Substitutions in a minibinder against a bacterial HTH deoR-type domain-containing protein

Target, the HTH deoR-type domain-containing protein: MTGTERRTKIVELIQNSEKPLSGTALAKQCDVSRQVIVQDIALIRASGYDIISTNRGYIIQEPLVRERVFKVNHTDEQLEEELYSIIDLGGTVVNVMVNHRVYGHMEAELRINSRRKVEAFMEDIRSGKSSPLKNITSNYHYHKVAADSEETLDLIEEALRQKHFLVS

Starting design, a 73-residue minibinder: MSLIEEAHMLFRIAERIHEKSKGKKKAMWDYYVLMLLNGMLDVIDRLEDKKEKKEAQRLFRKARKMFEEMLAQ

The site combined target strands (V96, V98, M106 to A108), helices (L79, F121, D124) and loops (H100, Y103, P132 to Y140). Binder helix 2 lay across it, helix 1 met target P132 and I136, and helix 3 reached target Y103 and M106. All structures and binding outcomes were computational estimates, and none was measured. Each round modified the best design so far, the incumbent, and was compared with it.

In round 1, I13E+F60Y ranked better and became the incumbent. On helix 1, I13 had rested against target P132, whereas E13 hydrogen-bonded to the backbone of target S130 and contacted L133, suggesting that a polar group suited this loop. On helix 3, Y60 kept the contact with target Y103 but lost M106. Neither substitution was tested alone.

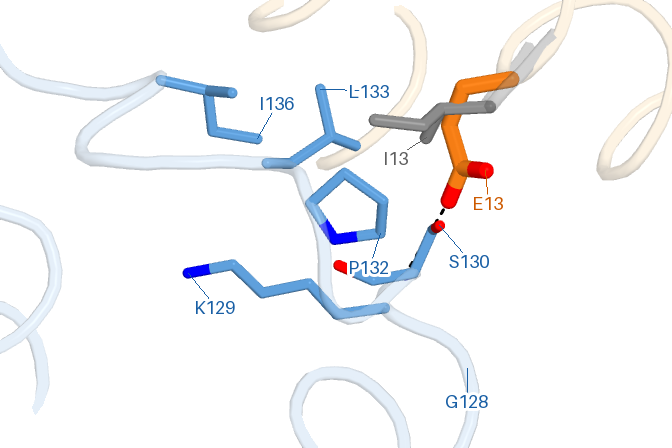
I13E beside target S130, P132 and L133, with the old side chain gray, the new one orange and target residues blue. Here and below, any dashes link polar atoms that lie close in one sampled model; the discussion ignores those that don't recur across predictions.

In round 2, N38T was predicted to be tolerated, and the incumbent stayed. On helix 2, N38 had touched target V98 and hydrogen-bonded to the Y140 backbone. T38 contacted only target N139, so that bond appeared dispensable.

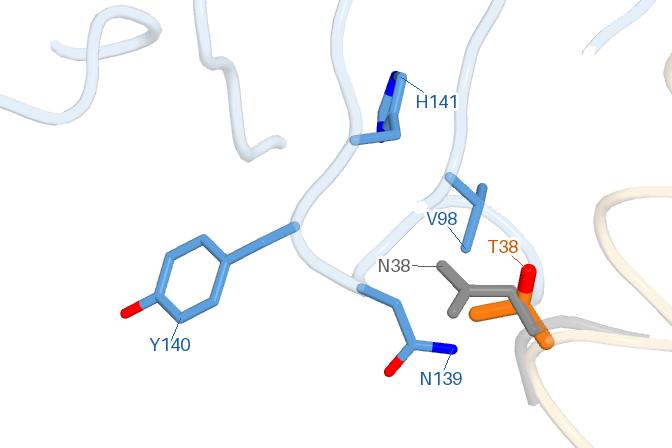
N38T near target V98, N139 and Y140.

Y31D+L41M ranked far worse in round 3, and the binder could not be placed reliably. On helix 2, Y31 had sat among target L79, V96, L110, F121 and I125, and L41 against target H100 and Y103. Burying a charged aspartate among hydrophobic residues was the likelier cause, although it was not isolated.

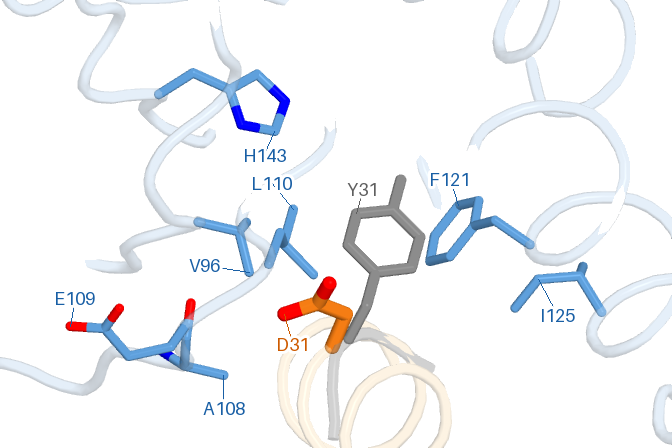
Y31D laid onto the earlier design's pose, among target V96, L110, F121 and I125.

In round 4, E6R was predicted to be advantageous and was carried forward. On helix 1, E6 had made no lasting contact, while R6 grazed target N135 and I136. The pose shifted, bringing binder Y32 and L36 onto target L133 and removing the bond from binder E13 to target S130. The benefit may have come from this repositioning or from the charge reversal.

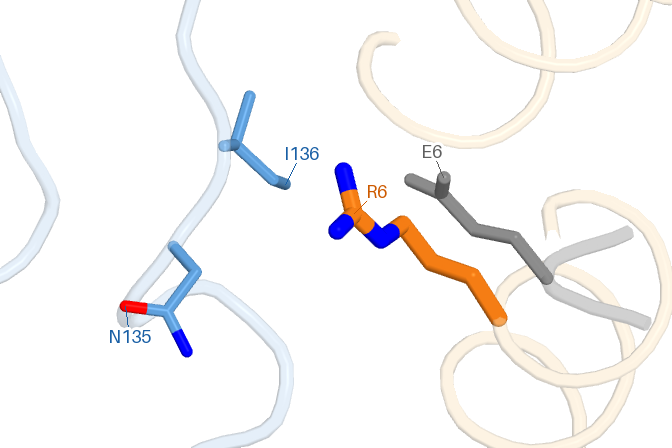
E6R near target N135 and I136.

M9F+A27Y+L34R, in round 5, was predicted to bind far worse. On helix 2, L34 had covered target V96, V98, M106 and E107, and A27 had met target L110. In the different pose that followed, R34 and Y27 only brushed target E107 and D124, respectively, and position 9 on helix 1 moved from target P132 to V102 and Y103. Charge on a largely hydrophobic strand surface, added bulk, or both may have displaced the binder.

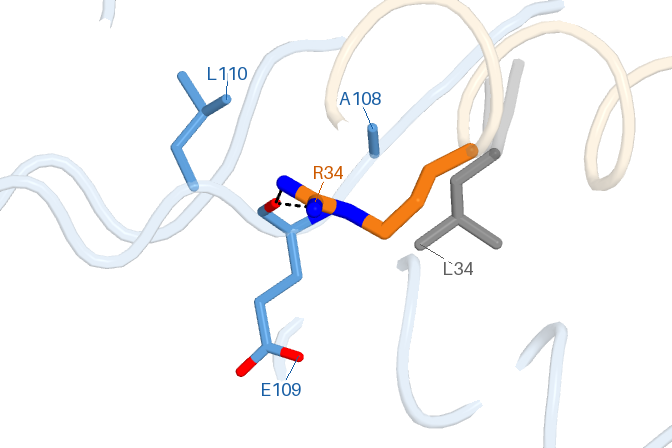
L34R near target A108, E109 and L110, with the old binder laid onto the new pose.

In round 6, F11Y+M28A+F67W ranked far worse. The binder adopted another pose. On helix 2, M28 had reached target L83, I112 and F121, but A28 only skimmed the region around target D124 and I125. On helix 3, W67 lost the contact with target A108, while binder position 11 had no steady contact before or after. The loss could not be assigned to one substitution.

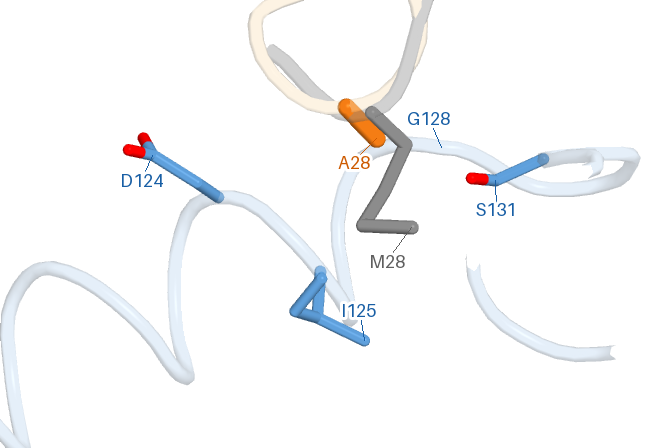
M28A near target D124, I125 and G128, with the old binder laid onto the new pose.

Round 7 introduced M9V+E13K+Y31V, which was predicted to be severely damaging. Binder Y31 had filled the pocket of target L79, L83, V96 and L110 and hydrogen-bonded to E82 and H143. In a changed pose, V31 lay on the target strands instead, while V9 and K13 left target P132 for L133 and a salt bridge with D76, respectively. Valine was plausibly too small for the pocket, though the other substitutions may have contributed.

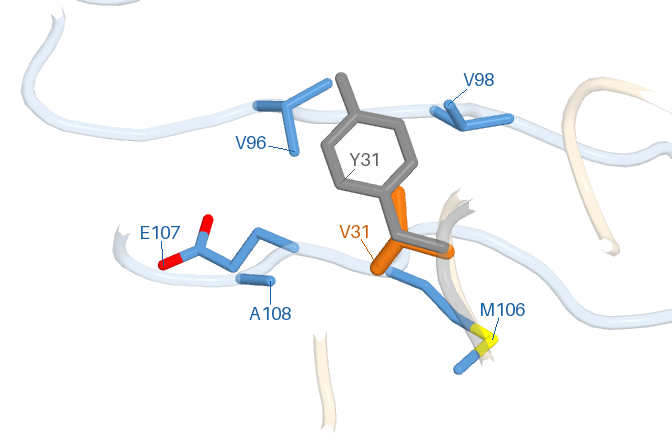
Y31V near target V96, V98 and M106, with the old binder laid onto the new pose.

In round 8, L34M+L37P ranked far worse, with no dependable placement on the target. Both leucines had contacted target M106. Proline lacks the backbone NH needed within a helix and probably distorted helix 2, but the effect of methionine was not separated.

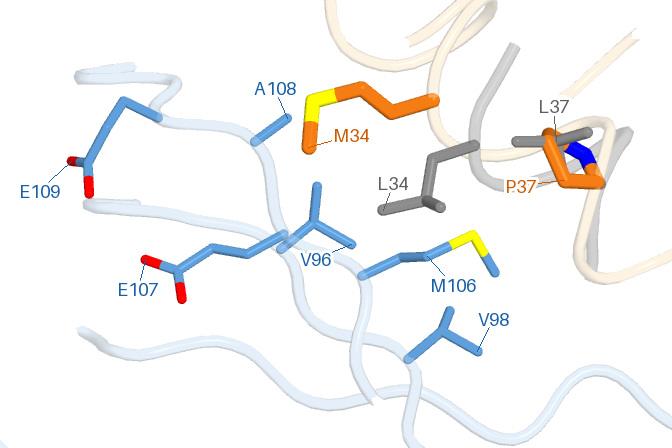
L34M+L37P laid onto the earlier design's pose, beside target V96, V98 and M106.

D30L+M35V+L41Y was predicted to bind far worse in round 9. Along helix 2, position 30 still only grazed target A108, V35 nearly lost the contact that M35 had made with target H141, and Y41 added target V98 to H100 and Y103. Binder N38 lost a hydrogen bond to target N139. The shorter, less helix-friendly valine or the bulkier tyrosine may have impaired the fit, but the contacts did not explain so large a drop.

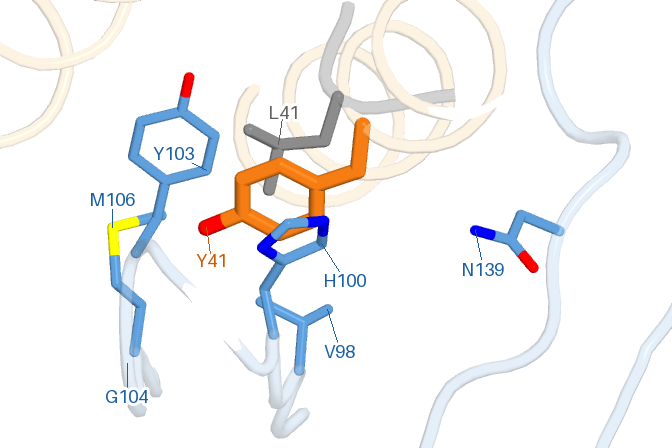
L41Y beside target V98, H100 and Y103.

In round 10, N38H+F67M ranked about the same and was not retained. H38 kept target V98 and the bond to the Y140 backbone, while M67 lost target A108. New hydrogen bonds from binder R6, E13 and R16 to the target loop backbone may have offset that loss.

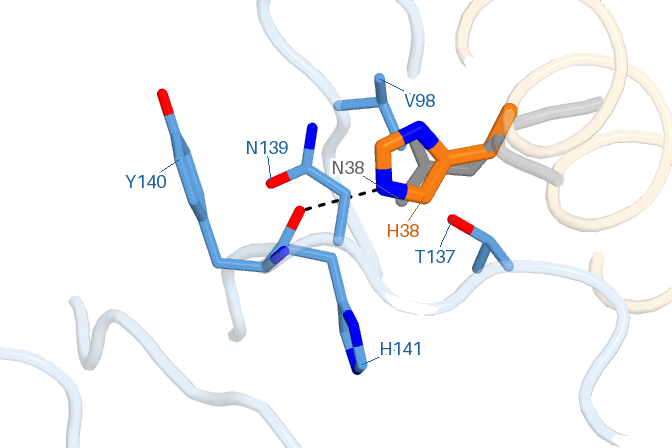
N38H beside target V98, T137, N139 and Y140.

L34N alone, in round 11, was predicted to be highly damaging. The pose changed, and N34 gave up target V96, V98 and M106, making only faint contact with E107 and A108. Because asparagine is polar and close to leucine in size, the result pointed to a need for hydrophobic packing here.

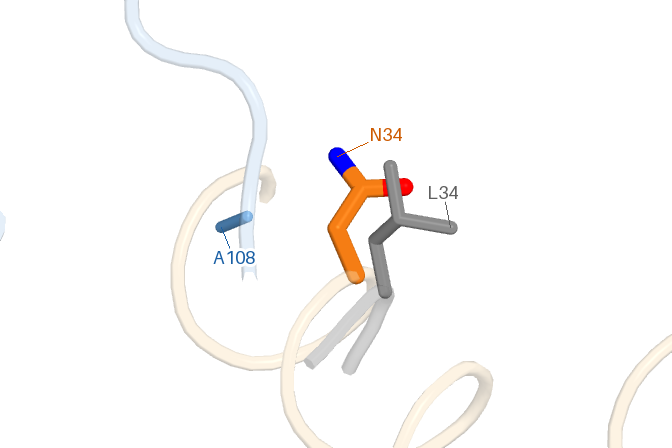
L34N near target A108, with the old binder laid onto the new pose.

In round 12, F67K ranked far worse, and no reliable pose emerged. F67 had leaned on target A108. Since methionine had been tolerated alongside N38H, the likely problem was the charge, either beside the target strand or within the binder's own helix packing.

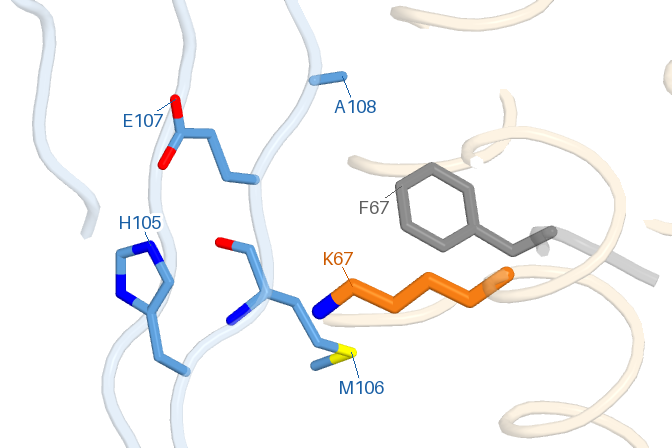
F67K laid onto the earlier design's pose, near target M106, E107 and A108.

W29S+R46E+R64L was predicted to be tolerated in round 13, leaving the incumbent unchanged. On helix 2, S29 kept little of the contact with target F121, and E46 lost a hydrogen bond to target T137. On helix 3, L64 lost a bond to the target Y103 backbone and most contact with M106. These interactions were either minor or balanced by gains on helix 1.

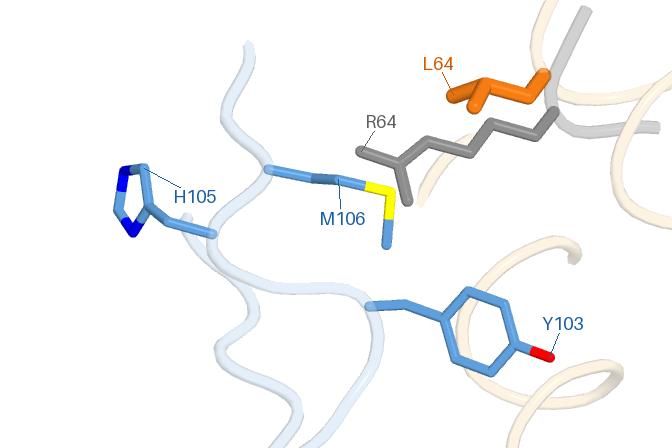
R64L near target Y103, H105 and M106.

In round 14, Y31L was predicted to bind far worse, and its placement was uncertain. Leucine preserved hydrophobicity but could not reproduce the tyrosine's reach into the pocket or its hydrogen bonds to target E82 and H143. Together with the aspartate and valine variants, this suggested that the ring, its hydroxyl or both were needed.

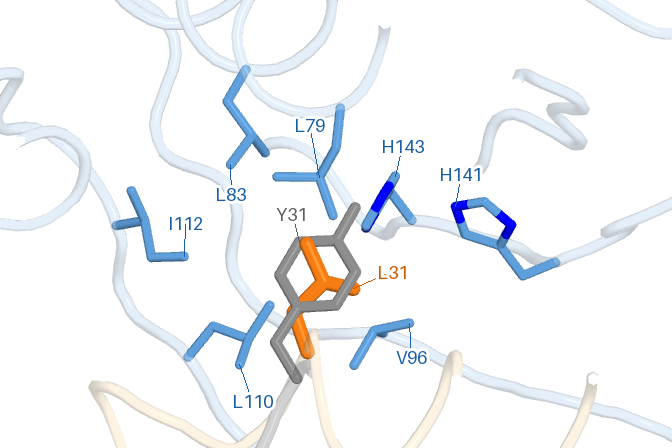
Y31L laid onto the earlier design's pose, among target L79, L83, V96 and H143.

Round 15 tested L36V+N38V+L71H, which ranked worse. As the pose shifted, position 36 moved from target L133 to I136, V38 lost the hydrogen bonds to target N139 and Y140, and H71 on helix 3 loosened the contact with target A108. Threonine had been tolerated at binder position 38 without such bonds, so their loss alone was an unlikely explanation.

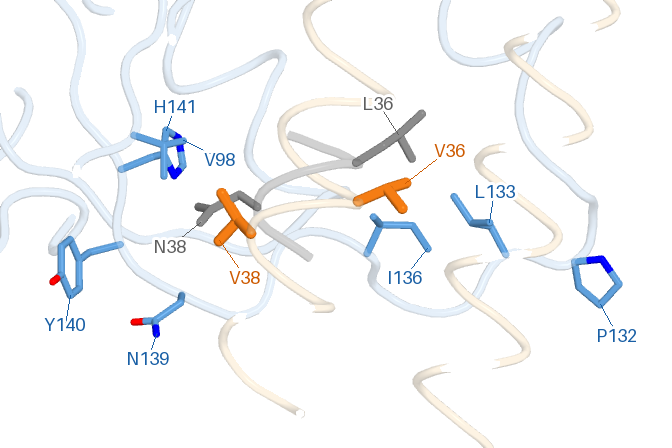
N38V and L36V near target V98, L133, I136 and N139.

In round 16, E19R+M28A+W29Y was predicted to bind better and became the incumbent. Where M28 had extended to target L83, I112 and F121, A28 sat against target F121, D124 and I125. Y29 gave up target F121 and just reached D124, while R19 on helix 1 made no steady contact. Binder R6 and E13 gained bonds to the target backbone at K134 and S130. Smaller side chains may have let helix 2 settle against the target helix, but M28A had also been part of the far worse round 6 variant, so the outcome appeared to depend on the accompanying substitutions.

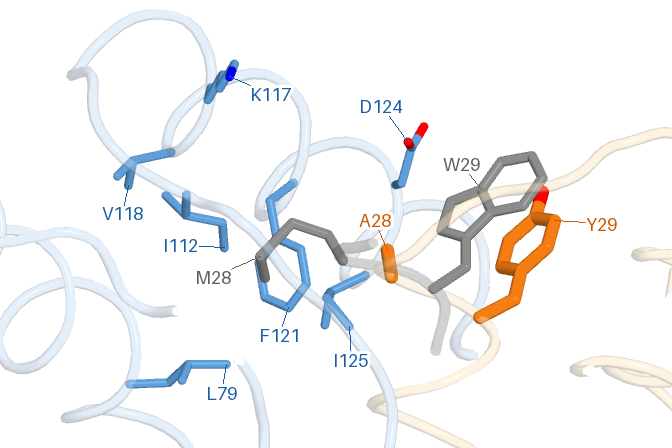
M28A+W29Y near target F121, D124 and I125.

The round 16 design was the best overall. It carried E6R+I13E+E19R+M28A+W29Y+F60Y, ranked far better than the start and had a confidently predicted interface.

Final design: MSLIERAHMLFREAERIHRKSKGKKKAAYDYYVLMLLNGMLDVIDRLEDKKEKKEAQRLYRKARKMFEEMLAQ

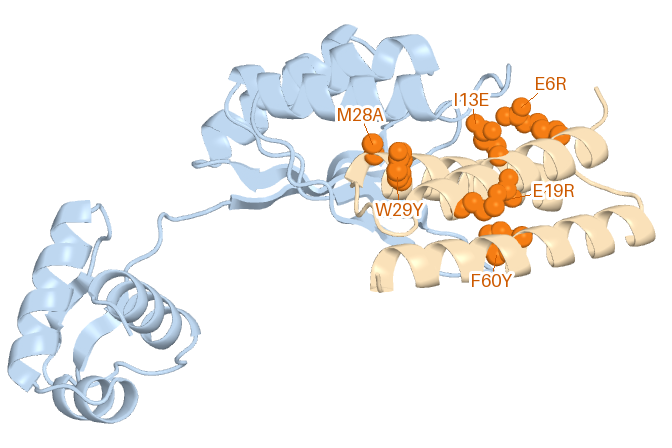
The final complex, with the target pale blue, the binder pale orange and side chains that differ from the start as orange spheres.

Overall, the predictions favored an interface carried by binder helix 2, with tyrosine at 31 in the pocket of target L79, V96, L110 and F121, and leucine at 34 on target V96, V98 and M106. They also favored a nonpolar residue at binder position 67, where phenylalanine or methionine served. Support for keeping binder M35, L36, L37, L41 and L71, and for alanine at 28, came only from combined substitutions. On helix 1, the preferred design offered long polar side chains, R6, E13 and R16, to the target backbone from G128 to K134. Binder positions 29, 38, 46 and 64 allowed some variation. The predictions disfavored smaller residues at 31, polar or charged residues at 34, lysine at 67 and, probably, proline within helix 2.